# Reading a minibinder's interface with a histidine phosphatase family protein

The target, a bacterial histidine phosphatase family protein: MSGLARLLLVRHGDTVGESRIRFHGSNDVALSETGRAEARRARAQVPLAGIDRMISSTQSRAWETALIIARGRPVLLESDFREIDFGRWEGLTRQEIAAQDPVLHADWEQQGAAFDFPGGEPRAAFRARVDRGLQRLMARQAEESVVVVAHKGVVRRLAETLTGEKLEAEQPLLGGVLQATRRADGAFALRTLLG

The starting minibinder, 83 residues long: SKELKKKEAKMIFREHKQEMKDIAKEAKKGNVKEAKEEFEELLKVYDRNKPQLSKEQNEELRKLFKELKKTVQEEMKKHKKKK

Folding the sequences together gives this model.
């Protein structure tokens, strides 16, 4: 039985690649100055004295965010928490996608979460590896509070898998922080601490 | 892996330099108490990160910390004079 008591989920801050409007999955883009400020705001929501492990995606934007939050404490890496590969659409805005691939863009709008990005990572494969990463995280039996720093898709999958709760479409925002806390009945409750 | 450790060291090195610039900027604005506190905290963070950095990176950061210490001390003196 897992000893996980609390999971803090952090989305990396904004990047030099304009992550607010561009799809970066496999692209390894770094934090911008705005993104570093967002990471510092996220840090205020993470009471380091009460955290047993900090885990990060291997991608620079998440790892830099984690290093800012950790303040020299160890950051463990989980490659299964990398963002989905958007394939052909890496680096593009939604407007550029619609202009470049109008038929595929319409299919995406119709199919939603069932749509597989052209040349990218299938959604099912993405979900499976994120779930495996969660299983590894939860394998310890000692009572733990854990921080994960990752990406929009990964944070959403972890929160939904752990708690069963659905997030708003825009959540988490860049630098956003969610908290999943285990209740007495063993179920996890989700709370937004920061955007 | 050796590549991941090198990438981590590079990121830590870069973040320390950025934090030092921010502290110097705050001190020059007259926020000298806050700058001193941030400087002292950054030294603690550096001590924790030091083993992960190369000799060259550590040598450069130590020089930069000495320079930052002087800057913060000078700004504190100006602030006490209130001139």

The site is mostly helical. The target's W63, L67 and I68 form a hydrophobic patch, accompanied by polar S60, charged E33, R36, R40 and E64, and a loop carrying R71 and G72. The binder starts with its first helix along the patch and its second against the loop. All structures and binding effects described here are computed rather than measured.

Each mutant is compared with the baseline, the best design so far. Swaps always refer to the binder.

## E8K and E41Q

How do E8K and E41Q alter the interaction? They are predicted to enhance it.

The binder's K8 keeps the contact with target W63 and adds L67, plausibly through lysine's longer hydrocarbon stem. Position 41, on the second helix, only grazes target R71 before and after. Other contacts move too, with binder D22 losing its salt bridge to target R40. Neither swap can take sole credit, and both enter the baseline.

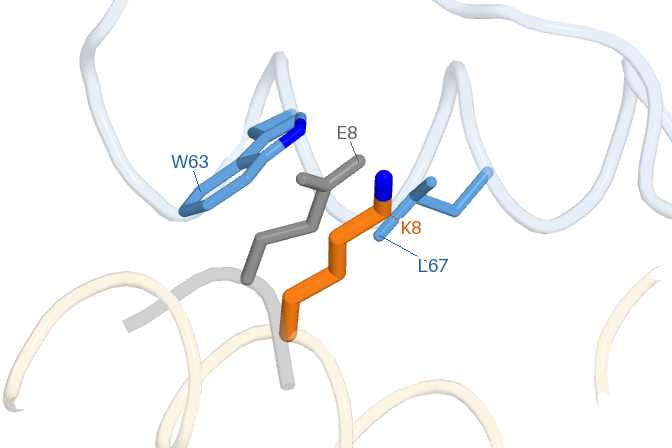
E8K beside target W63 and L67, with the old side chain gray, the new one orange and target residues blue. Throughout, dashed lines are the polar contacts of just the one model drawn; the discussion ignores those that don't recur across predictions.

## K8N, E15I and E19L

Would you expect K8N, E15I and E19L to help the binder engage? No, they are predicted to hinder it severely.

In the baseline, binder K8 rests on the patch, E15 pairs with target R40, and E19 with target R43 and R71. Losing those salt bridges may contribute, but the mutant cannot be placed reliably, so its contacts are unknown. The baseline stays.

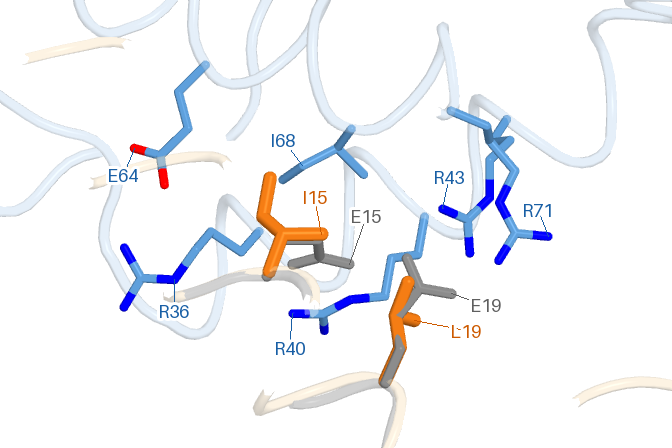
E15I and E19L, overlaid on the earlier pose near target R40, R43, I68 and R71.

## E15Y, E19Q and N49L

True or false: E15Y, E19Q and N49L make the binder weaker? False, it is predicted to become stronger.

Binder Y15 trades a salt bridge for packing against target L67 as well as I68, Q19 gives up its bridges, and L49 settles onto target G72. The pose shifts, and binder D22 pairs with target R36. The acids at 15 and 19 thus appear dispensable, perhaps because added packing compensates. All three swaps carry forward.

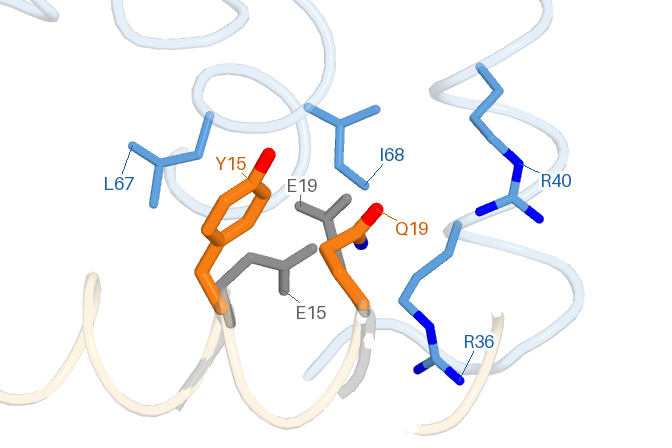
E15Y and E19Q near target R36, R40, L67 and I68, with the old binder overlaid on the new pose.

## K5R and H79F

What do K5R and H79F do to the interaction? They leave predicted binding about the same.

Neither position, on the binder's first and third helices respectively, touches the target consistently before or after. Neither swap is kept.

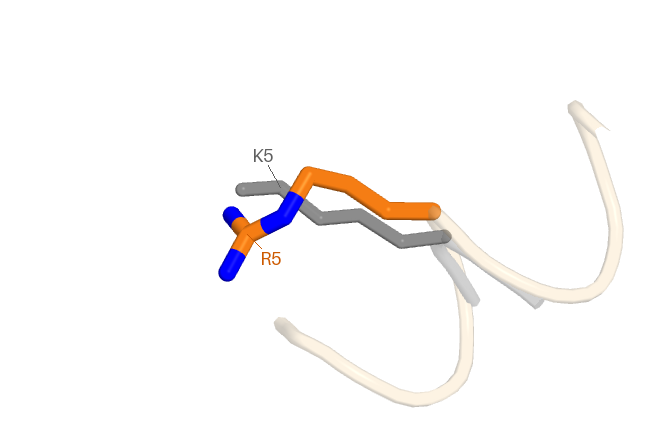
K5R, with no target residue close enough to draw.

## L4F and L49A

Should L4F and L49A help engagement? No, modelled engagement is far poorer.

Binder F4 packs against target L77, which leucine only brushed, but A49 loses the contact with target G72. Shortening position 49 may cost more than the new ring supplies, though the effects are not separated. Both swaps are dropped.

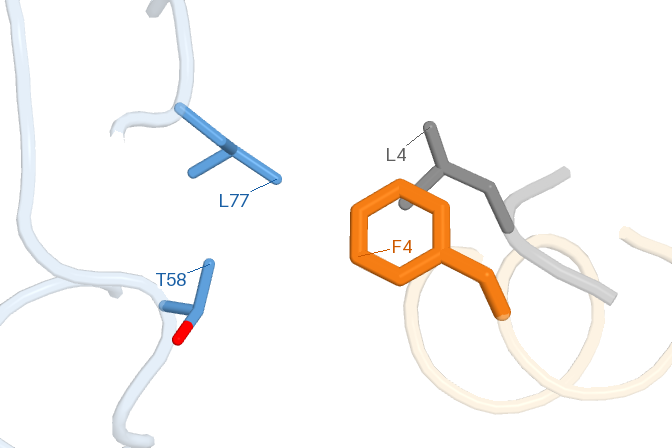
L4F beside target T58 and L77.

## L4K, Q19F and V45G

True or false: L4K, Q19F and V45G weaken binding? True, and the predicted loss is large.

Binder L4 and Q19 hardly meet the target in the baseline, whereas V45 lies against target R71 and G72. Glycine removes that side chain and tends to destabilize helices, making it a reasonable suspect, but there is no dependable pose to inspect. The baseline holds.

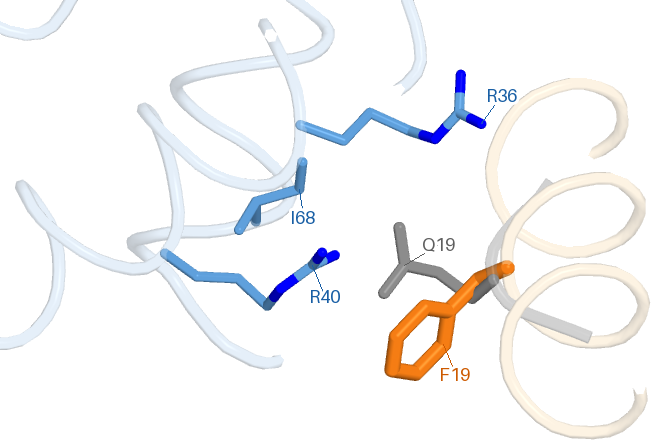
Q19F, overlaid on the earlier pose near target R36, R40 and I68.

## Q18V and E38R

How do Q18V and E38R change the interaction? It is greatly diminished in the prediction.

Binder V18 still packs against target R36. On the second helix, R38 brings a positive charge up to target R40, and binder D22 loses its bridge to that arginine. Binder E26 also approaches target E33. Repulsion is a plausible cause, although losing the polar group at 18 could matter too. Neither swap stays.

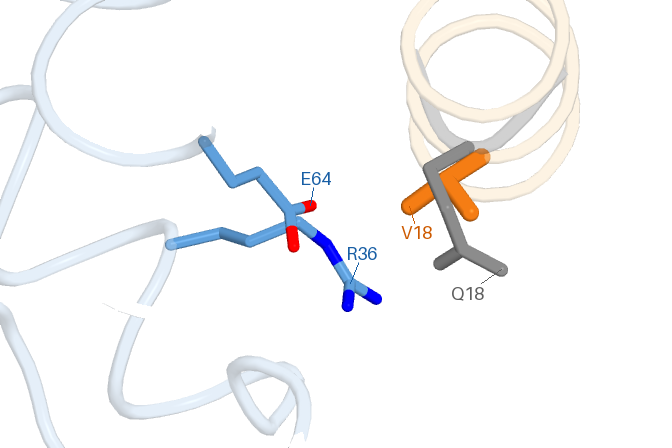
Q18V beside target R36 and E64.

## M11A, R48Q and L49I

Would you expect M11A, R48Q and L49I to help? No, computed binding falls sharply.

In the baseline, binder M11 nestles among target S60, W63, E64 and L67. Binder R48 hydrogen-bonds to the backbone of target R71 and, like L49, touches target G72. The swaps probably disturb both regions, but no trustworthy pose emerges to confirm it. None is retained.

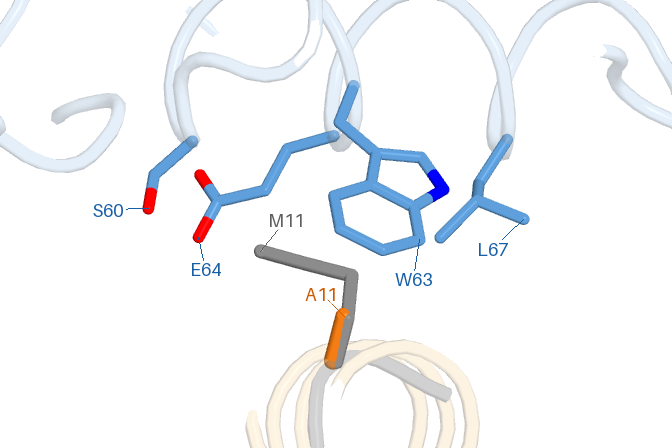
M11A, overlaid on the earlier pose among target S60, W63, E64 and L67.

## Q18N, V32A and Q41D

True or false: Q18N, V32A and Q41D give a weaker binder? False, predicted binding strengthens.

Binder N18 keeps its packing against target R36 and adds a hydrogen bond to target E64. Binder D41 turns simple contact with target R71 into a salt bridge, while position 32 makes no lasting contact either way. The new polar pairings probably explain the gain, and all three swaps join the baseline.

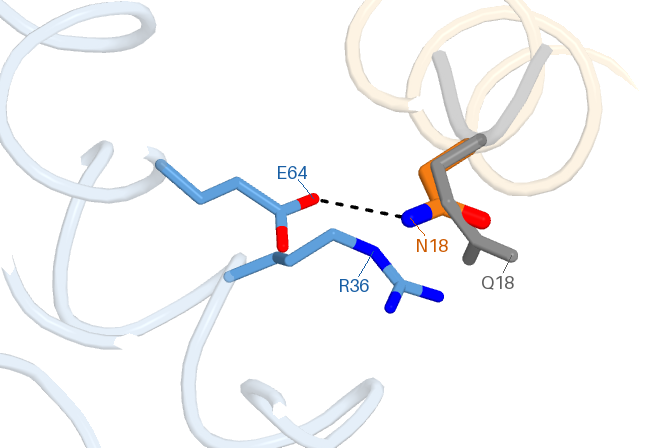
Q18N beside target R36 and E64.

## K6R, K28R and P51G

How do K6R, K28R and P51G affect the interaction? The modelled interaction is essentially unaltered.

Binder positions 6 and 28, on the first helix, and 51, on the second, have no persistent target contact with either residue. The baseline is unchanged.

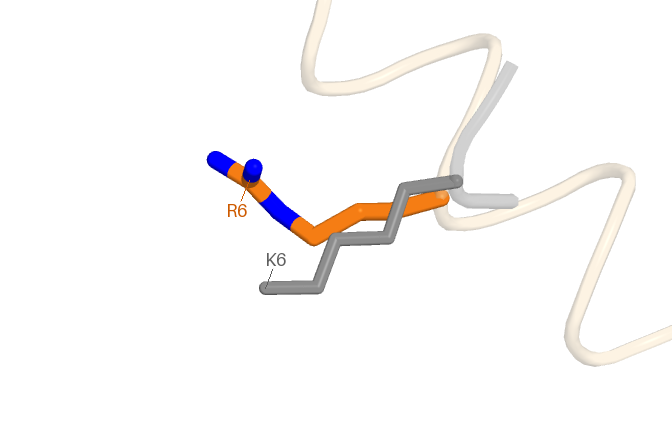
K6R, with no target residue near enough to show.

## K7R, E74K and H79F

Are K7R, E74K and H79F likely to aid engagement? No, predicted engagement seems unaffected.

Binder K7 only skims target W63, whereas R7 packs against it and hydrogen-bonds to the backbone of target T58. The third-helix swaps make no stable contact. Added contacts need not mean better binding, and these swaps are set aside.

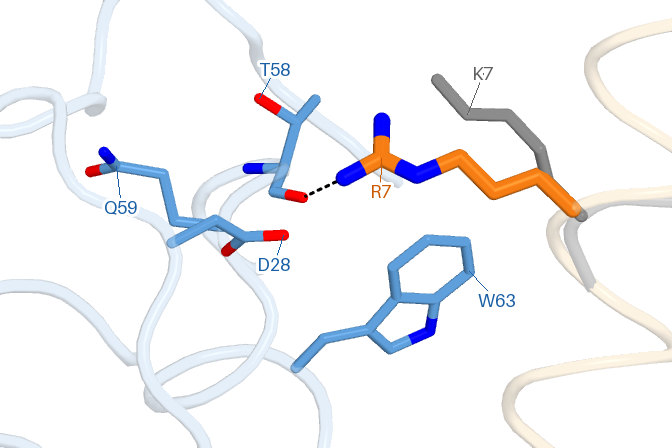
K7R among target D28, T58, Q59 and W63.

## K28R and N31E

True or false: K28R and N31E weaken the binder? False; its computed binding barely shifts.

Binder position 28 and loop position 31 stay off the interface, which may be why the added negative charge goes unnoticed. Neither swap is adopted.

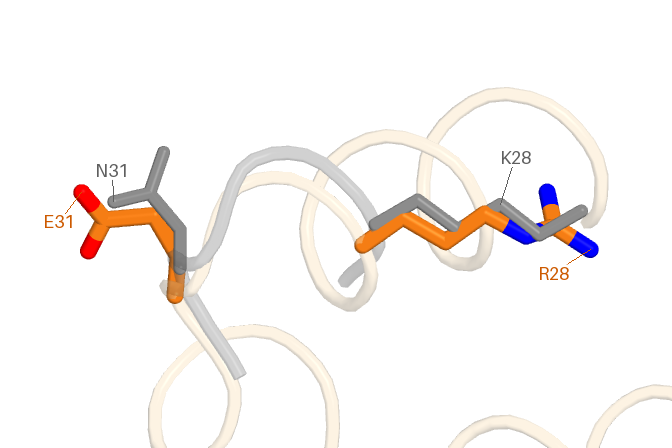
K28R and N31E, with no target residue within drawing range.

## K7R and H79F

What happens to the interaction with K7R and H79F alone? It is predicted to stay about level.

Binder R7 again reaches target T58 and W63, and F79 again finds no regular partner. This suggests that E74K was not masking a benefit. The baseline remains.

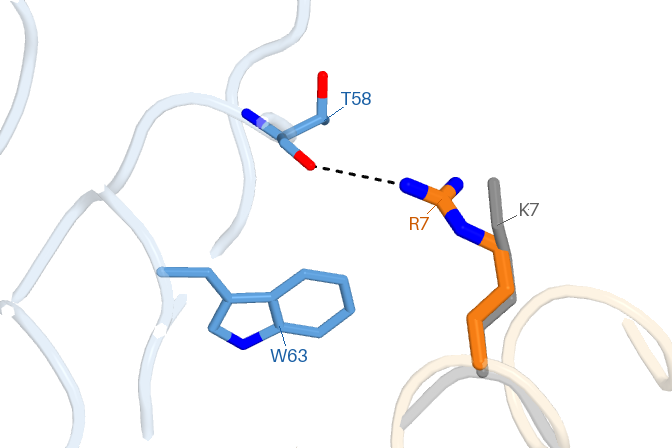
K7R beside target T58 and W63.

## K7F, Y15H and E38A

Would you expect K7F, Y15H and E38A to improve engagement? No, they are expected to hinder it greatly.

The binder takes a different pose, with H15 against target W63 and L77 instead of tyrosine's partners, L67 and I68. Binder F7 and A38 make no consistent contact. The smaller, more polar histidine may suit the original spot poorly, though it is not tested alone. All three are discarded.

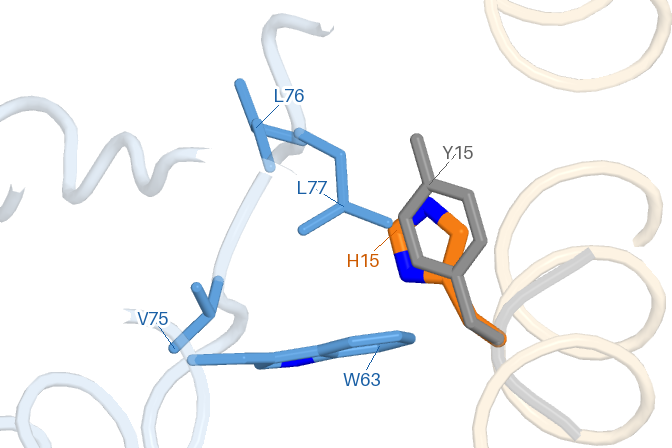
Y15H near target W63, V75, L76 and L77, with the old binder overlaid on the new pose.

## M11Q, E38Y and V45Y

True or false: M11Q, E38Y and V45Y reduce binding? True, the modelled binder is much weaker.

Binder Q11 keeps methionine's contacts with target S60 and W63 but loses E64 and L67. Binder Y38 merely brushes target R43, and Y45 adds target G72 to valine's contact with R71. A polar amide on the hydrophobic patch is a likely cost, though bulk at 45 may contribute. The baseline stands.

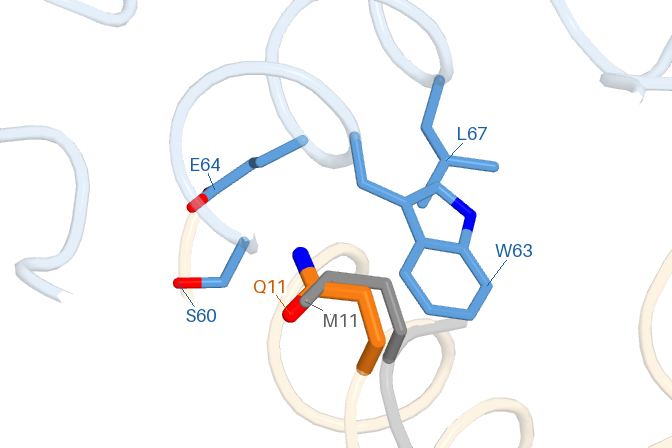
M11Q among target S60, W63, E64 and L67.

## R14L, Q19W and D22E

How do R14L, Q19W and D22E alter the interaction? They are predicted to diminish it greatly.

Binder L14 loses arginine's hydrogen bond to target S60, and E22 bridges only to target R36, where aspartate also reached R40. Binder W19 gains packing against target R71, and hydrogen bonds to the target's backbone appear elsewhere. The lost polar contacts may outweigh these gains. None of the swaps is kept.

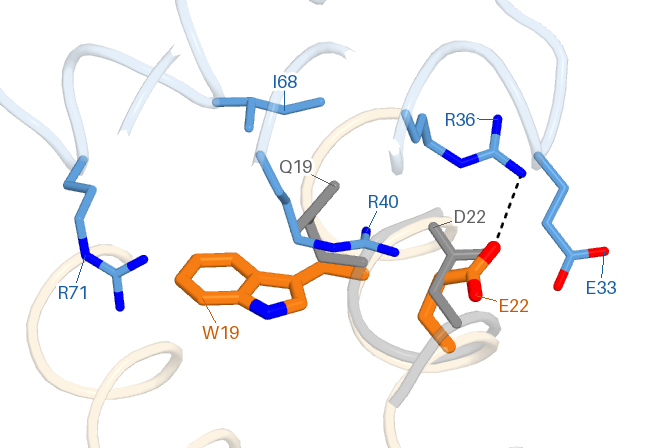
D22E and Q19W near target E33, R36, R40, I68 and R71.

## The resulting design

The best design is the baseline reached with Q18N, V32A and Q41D: SKELKKKKAKMIFRYHKNQMKDIAKEAKKGNAKEAKEEFEDLLKVYDRLKPQLSKEQNEELRKLFKELKKTVQEEMKKHKKKK

It differs from the start by E8K, E15Y, Q18N, E19Q, V32A, E41D and N49L. It is predicted to bind far better, with a confidently modelled interface.

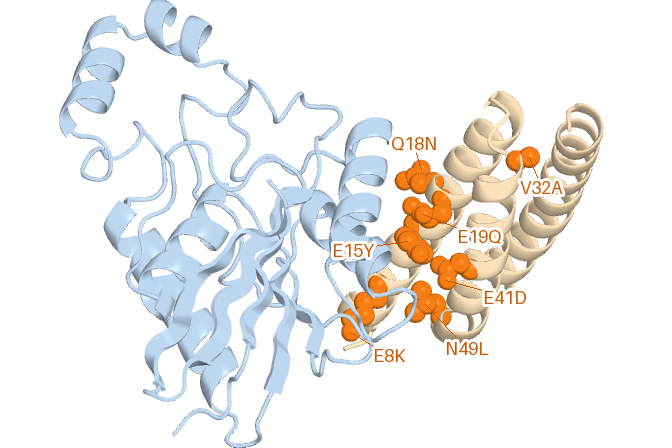
The final complex, with the target pale blue, the binder pale orange and side chains that differ from the start as orange spheres.

## What this target wants

Because the swaps come in groups, preferences at single positions are inferences. The predictions favor covering the target's W63, L67 and I68 with substantial nonpolar surface: the stem of binder K8, flexible M11 and aromatic Y15. At the target's R71 and G72 they favor hydrophobic binder V45 and L49, an acid at 41, and R48 donating a hydrogen bond to the backbone.

Around this packing, they favor matched polar groups: binder R14 to target S60, a short amide at 18 to target E64, aspartate at 22 to target R36 and R40, and binder K25 to target E33.

They disfavor mutants that shrink binder positions 11, 45 or 49, make 11 polar, strip the polar contacts at 14 and 22, or place a positive charge at 38 beside target R40. Swaps away from the interface offer little predicted gain.